Side-chain substitutions in a minibinder against a GntR family regulator

The target is a GntR family transcriptional regulator from Alphaproteobacteria, possibly just one domain of it. The site is a mostly helical surface with an adjoining loop, where hydrophobic side chains lie among charged ones.

Target sequence: MNDRSKPLGSMAFEALLLALKDGKLRAGTYMSMPDLVAILGFPIAAIREATKRAEAQSLLEILPKRGVAVMDAGPEITHQCMDMRAALDKEGARRMLSREGRPKFGALLDEHFKMLRRAKQNLTPLLPDEAIAVDLSLHDALAGELKNPLLEQCYEENRNRIAVIQNSRPFLQDRIVPAMEEHLKIIEAIEAGNEAAAVAAIDVHLSQTLRWWGL

Starting minibinder, 64 residues: MSDQTRVKILLTGFRFWMEAKAEADRRGIKNVDPLYDRLLEYVDRMLAGEDLGEPDFVAVLRNL

Folding the sequences together gives this model.
């Protein structure tokens, strides 16, 4: 049952985002408007509104009379999106550390150790998907420290692009432990109040993420 | 146990793990799985209330 408090175009956009994030609409592919209607289950007018919003975020390109081309996940756009995330991570860390008070990243520390333990002891087929959620939790927390709605919007739009890229570039099981270690160095620097170390650790994480993707 | 104490235990374990891993790399030791086991054991026992002091992960390397 549709939520009558939301316009159909907004609901269609949420469905479009989900389809992009779960891989039903893959990077670098073409989809006709009838195919989109069939996949998403919304009227054509709502789909057109949703695709215009997605194009404004560079998630796809509208091709007149033909449908849409989903964003590329090649090396250039991947570098650009990851550079943007690292820049926002660093600015979030700088702003958080410039404020008075103790950093409150204990819950993130707990979740990263929990994932580290699971990766060493109990491998399951879904562990990489769960590790992606833990990986994103640190970036989301740093974005929350930007305390600027325009920067937060930039982060969120870029987060959507990275989700599309992630479907083309797997999070390997062997990546889990190194990724958690990279995140724990960021968290350690933040808990110590050490901005320079946090910035350096974020750059290491960027570099290693690209390296594990073959870039 | 306070959140502050829990954070200190986890970060102490992590710091000594990363130091031991760096030393293992310098010595050419390729299998560091025993160091992960030591980290998790240290953390579990400290969180359970044992006072193990600082871990000596470098000494573990001598037996690898």
């Amino acid at each position: 049952m549709n939520d009558r408090s939301k316009p159909l175009g907004s609901m269609a956009f949420e469905a479009l985002l989900l389809a992009l994030k779960d891989g039903k609409l893959r990077a670098g592919t073409y989809m006709s408007m009838p195919d989109l209607v069939a996949i998403l289950g919304f009227p054509i007018a709502a789909i057109r509104e949703a695709t215009k919003r997605a194009e404004a975020q560079s998630l796809l390109e509208i091709l007149p009379k033909r449908g849409v081309a989903v964003m590329d996940a090649g090396p250039e756009i991947t570098h650009q999106c990851m550079d943007m995330r690292a820049a926002l991570d660093k600015e979030g860390a700088r702003r958080m550390l410039s404020r008075e008070g103790r950093p409150k990243f204990g819950a993130l520390l707990d979740e990263h150790f929990k994932m580290l333990r699971r990766a060493k002891q109990n491998l399951t087929p879904l562990l990489p998907d769960e590790a992606i959620a833990v990986d994103l939790s640190l970036h989301d927390a740093l974005a929350g420290e930007l305390k600027n709605p325009l920067l937060e919007q930039c982060y969120e739009e870029n987060r959507n692009r990275i989700a599309v890229i992630q479907n083309s570039r797997p999070f390997l099981q062997d990546r889990i432990v190194p990724a958690m270690e990279e995140h724990l160095k960021i968290i350690e620097a933040i808990e110590a109040g050490n901005e320079a170390a946090a910035v350096a650790a974020i750059d290491v994480h960027l570099s290693q993420t690209l390296r594990w993707w073959g870039l | 146990m306070s959140d502050q104490t829990r954070v200190k235990i986890l970060l102490t374990g992590f710091r000594f793990w990363m130091e031991a891993k760096a030393e293992a790399d310098r010595r050419g030791i390729k299998n560091v799985d025993p160091l992960y086991d030591r980290l998790l054991e240290y953390v579990d026992r400290m969180l359970a209330g044992e006072d193990l002091g600082e871990p000596d992960f470098v000494a573990v390397l001598r037996n690898l």

Helix 1 of the binder lies against target residues L109, D110 and F113 and the stretch from E181 to E191. Helix 2 meets the target's F113, L116, R117, K120 and E181. All structures and outcomes here come from computational prediction, and none is confirmed by experiment. Each candidate makes one substitution in the template, meaning the best design so far.

The first candidate carries L10->Y in helix 1, and the modelled interaction gets stronger. Leucine rests against the target's L109 and F113. Tyrosine keeps both partners and also reaches target D110, with which it forms a hydrogen bond. Nearby, binder D3 gains hydrogen bonds to the target backbone at F105 and G106, and binder V7 meets F105, while binder M18 leaves target E181. A ring with a polar tip plausibly suits a hydrophobic patch bordered by an acid, though the neighbouring changes may contribute. This candidate becomes the template.

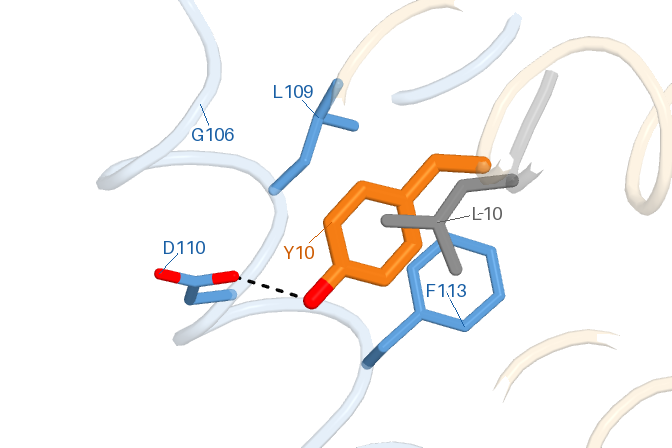
L10->Y, with the old side chain in gray, the new one in orange, and target G106, L109, D110 and F113 in blue. Each close-up shows one of several predicted models, with close polar atoms joined by dashes; the discussion ignores those that don't recur across predictions.

With V7->F, a turn earlier in the helix, the modelled interaction becomes far weaker. Valine fits against target F105, L109 and E191. Phenylalanine adds K104 and G106 to these, but binder D3 loses its hydrogen bonds to the target backbone. The ring probably crowds this corner, so touching more residues need not mean a better fit. The template keeps V7.

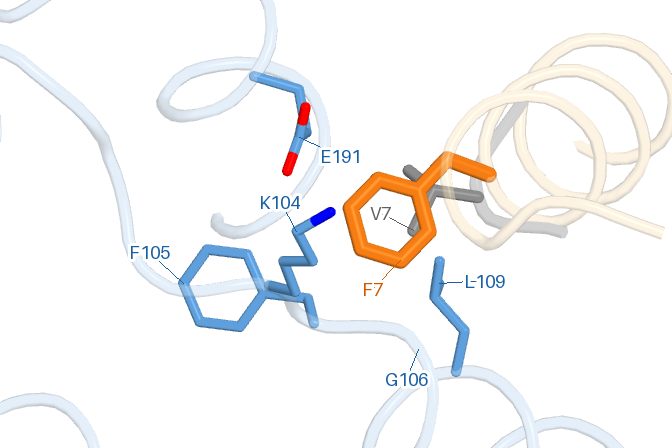
V7->F beside target K104, F105, G106, L109 and E191.

F14->K, further along helix 1, greatly weakens the modelled interaction. Phenylalanine lies against target E181, L184, K185 and E188. The lysine variant cannot be placed reliably on the target, so its contacts are unknown. The glutamates might seem to invite a positive charge, but the ring likely works by covering L184 and the hydrocarbon stems of the charged side chains. F14 stays.

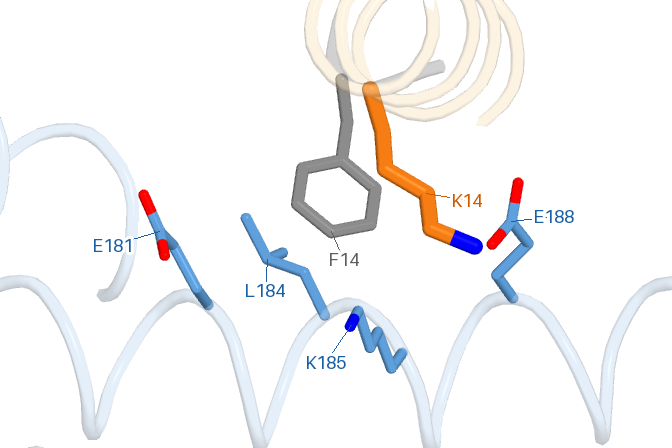
F14->K laid onto the template's pose, with target E181, L184, K185 and E188.

R6->Y, near the start of helix 1, leaves the modelled interaction about the same. Arginine forms a salt bridge with target D110 and a hydrogen bond to the backbone of G106, whereas tyrosine only grazes G106. Binder W17 also trades its hydrogen bond to target E181 for simple packing. These polar links seem to add little net benefit, and the template retains R6.

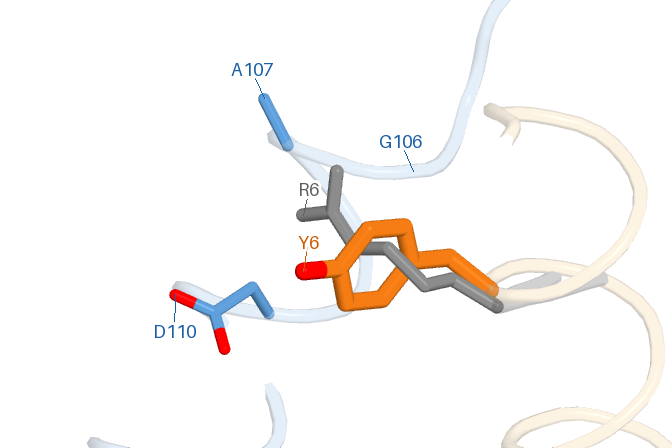
R6->Y near target G106, A107 and D110.

In helix 2, D33->N makes no appreciable difference to the modelled interaction. The salt bridge to target K120 becomes a hydrogen bond, since the neutral amide can still accept one from lysine. Binder W17 again slips from hydrogen bonding to packing at target E181. The charge at position 33 appears dispensable, but the substitution is not carried forward.

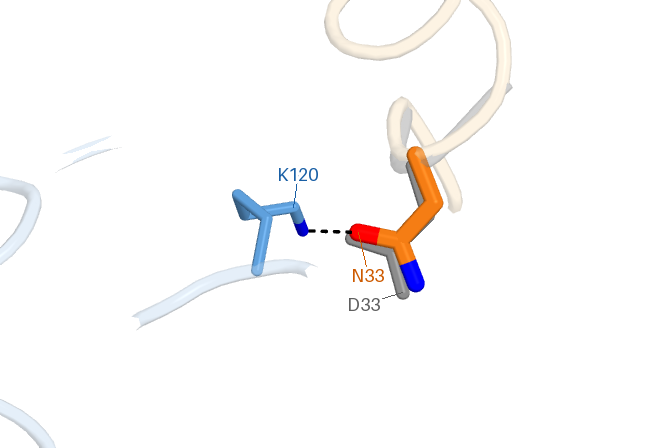
D33->N facing target K120.

After Y10->S, the modelled interaction is roughly unchanged. Serine still touches target L109 and F113 but loses D110. Around target E181, binder W17 loses its hydrogen bond and binder K21 its salt bridge, while binder Y36 gains a hydrogen bond. The contacts do not readily explain why so small a residue matches tyrosine, and the result cautions against crediting the earlier gain to the ring or its bond with D110. Y10 remains in the template.

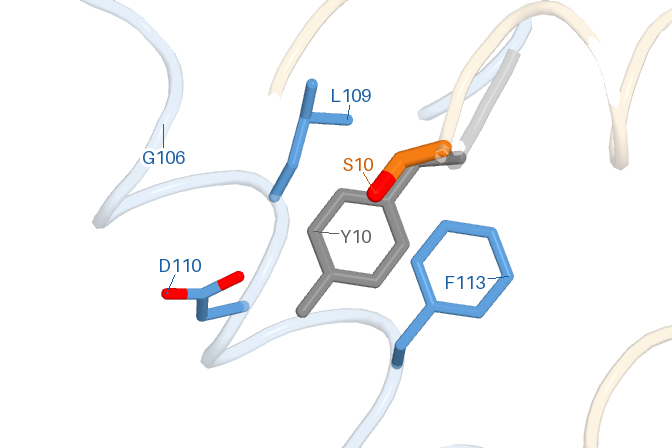
Y10->S with target G106, L109, D110 and F113.

The candidate with L11->I in helix 1 shows a modelled interaction on a par with the template's. Leucine reaches target I187, E188 and E191, while isoleucine, which branches closer to the backbone, meets only E188. The hydrogen bonds from binder D3 to target F105 and from binder W17 to target E181 also go. The position seems to tolerate this change of hydrophobic shape, and L11 is kept.

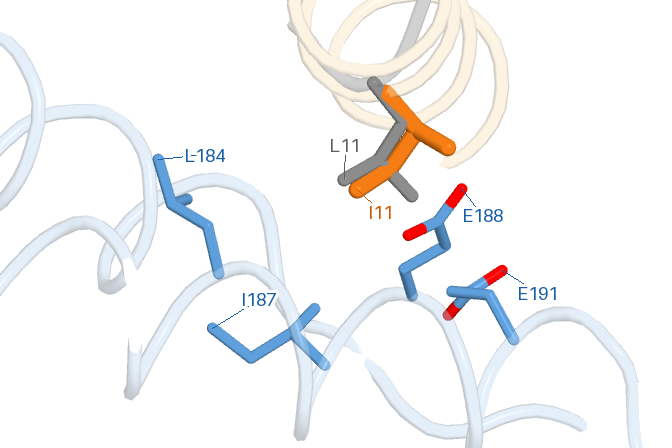
L11->I among target L184, I187, E188 and E191.

W17->F, also in helix 1, strengthens the modelled interaction. Tryptophan donates a hydrogen bond to target E181, which phenylalanine merely brushes. Meanwhile binder Y36 moves its hydrogen bond from the backbone of target L116 to E181. The smaller ring may let Y36 settle against that glutamate. However, the same switch accompanies Y10->S without a gain, so it is at most a partial explanation. The template now carries both Y10 and F17.

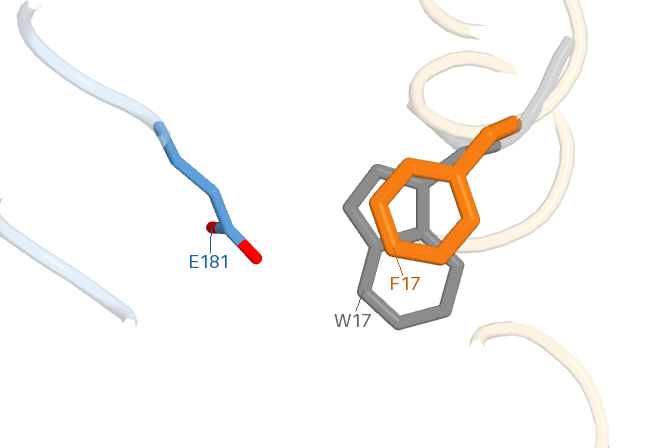
W17->F next to target E181.

Under F14->R, the modelled interaction gets much weaker. The original ring sits against target E181, L184, K185 and E188, and the prediction finds no dependable arrangement for the arginine variant. Arginine has a flat end group but is charged and strongly hydrated. Taken with the lysine result, this suggests that the patch needs nonpolar cover more than a partner for its acids. The template holds on to F14.

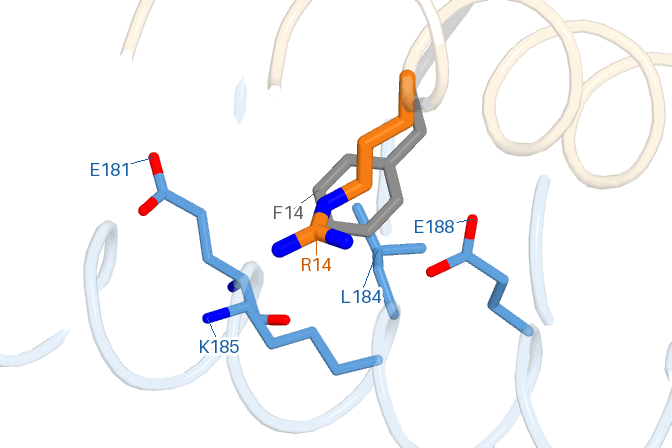
F14->R laid onto the template's pose, beside target E181, L184, K185 and E188.

D3->N, at the beginning of helix 1, has essentially no effect on the modelled interaction. Both side chains lie against target K104 and hydrogen bond to the backbone of G106. An amide can serve that backbone much as a carboxylate does, which may explain the tie. D3 is retained.

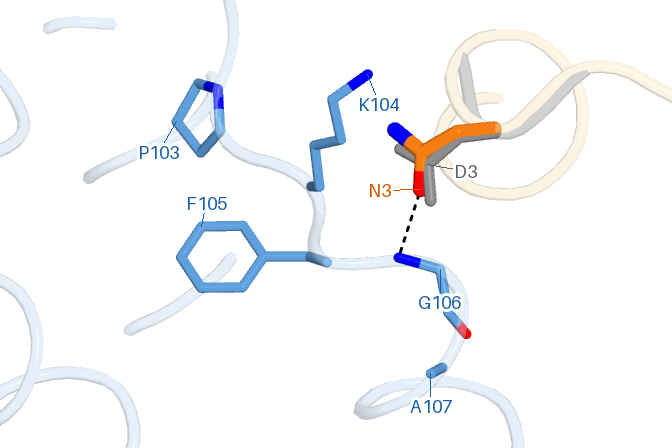
D3->N alongside target P103, K104, F105, G106 and A107.

The modelled interaction holds steady with D44->W in helix 2. Aspartate makes a salt bridge with target R117, and tryptophan leans against the same arginine, while binder F14 loses touch with target E181. Aromatic rings often pair well with arginine, so one kind of contact may replace the other, or the position may simply matter little. The template keeps D44.

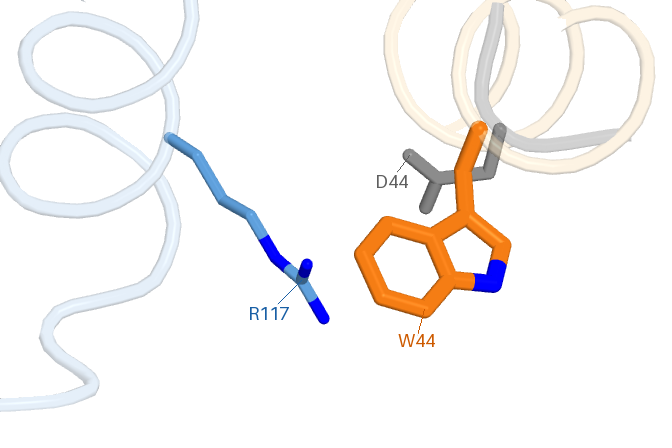
D44->W against target R117.

Back in helix 1, R6->N gives a modelled interaction neither clearly stronger nor weaker. The salt bridge to target D110 disappears, and the shorter asparagine finds no lasting partner on the target. As with tyrosine here, the loss costs little, perhaps because water competes well for these charges. R6 stays in place.

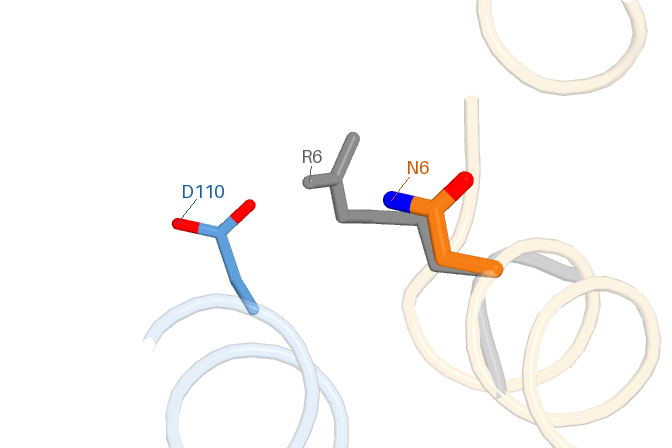
R6->N near target D110.

With L39->I in helix 2, the modelled interaction stays level. Leucine and isoleucine both sit against target F113, and no other contact changes. The aromatic ring apparently accepts either branching pattern in its hydrophobic neighbour. The template continues with L39.

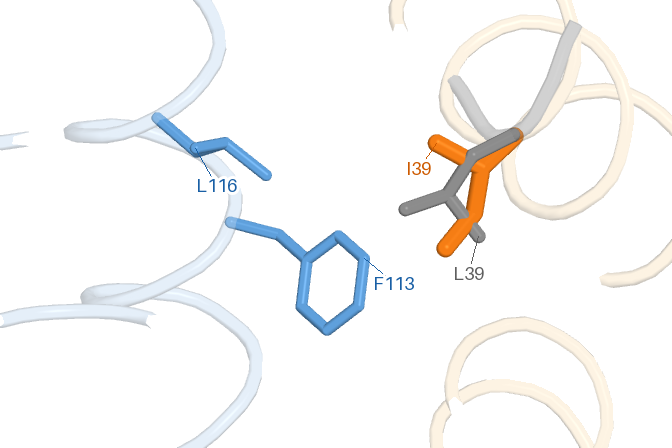
L39->I beside target F113 and L116.

D3->E leaves the modelled interaction much as it is. Like aspartate, glutamate touches target K104 and bonds to the backbone of G106, and its longer reach adds a hydrogen bond to the backbone of F105. The extra bond brings no evident benefit, possibly because a more flexible side chain costs more to hold still. The substitution is set aside.

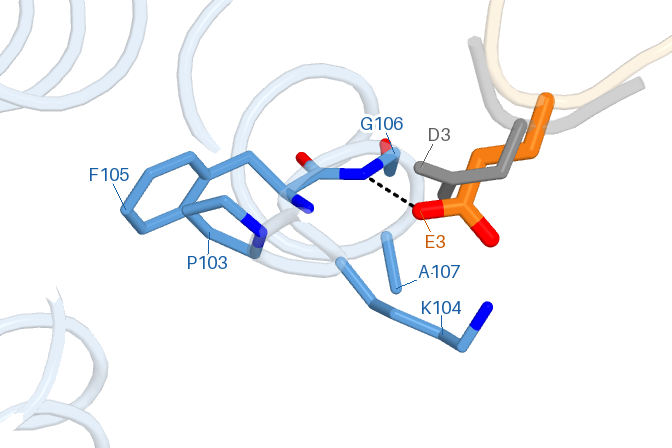
D3->E with target P103, K104, F105, G106 and A107.

For D33->S in helix 2, the modelled interaction is comparable to the template's. Aspartate pairs with the charge of target K120, which the short serine scarcely reaches. Together with the asparagine result, this suggests that the salt bridge contributes little. D33 remains.

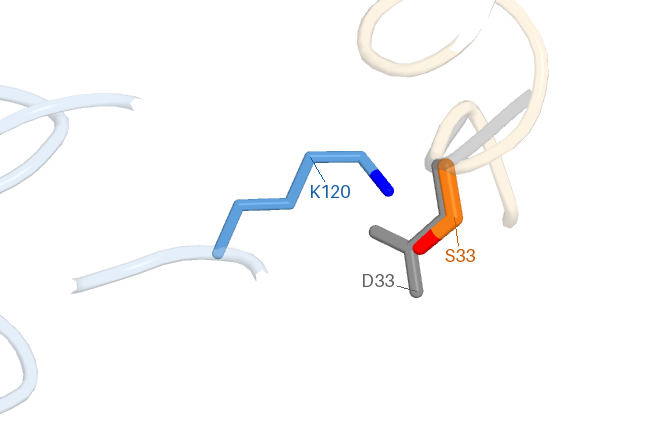
D33->S opposite target K120.

The best design overall is L10->Y/W17->F. Its modelled interaction is far stronger than that of the starting design, and its interface is predicted with confidence.

Final sequence: MSDQTRVKIYLTGFRFFMEAKAEADRRGIKNVDPLYDRLLEYVDRMLAGEDLGEPDFVAVLRNL

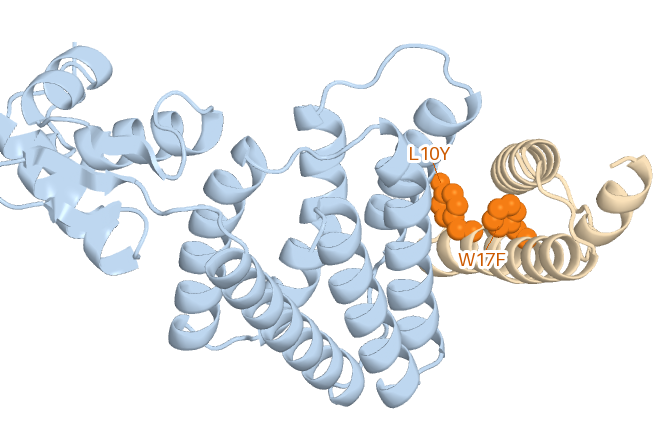
The final complex, with the target in pale blue, the binder in pale orange, and binder Y10 and F17 as orange spheres.

The predictions favor a closely fitted hydrophobic face on helix 1, with a compact valine at position 7 against target F105 and L109, and phenylalanine at 14 over target L184 and its charged neighbours. At position 10, tyrosine is preferred to leucine, although serine does about as well as tyrosine. At 17, phenylalanine is preferred to tryptophan, with binder Y36 supplying a hydrogen bond to target E181. Leucine or isoleucine serves at both 11 and 39.

The polar positions 3, 6, 33 and 44 accept every substitution tried, and the salt bridges to target D110, R117 and K120 can each be given up singly at little predicted cost. What the predictions warn against is a bulky ring at binder position 7 or a positively charged side chain in place of F14.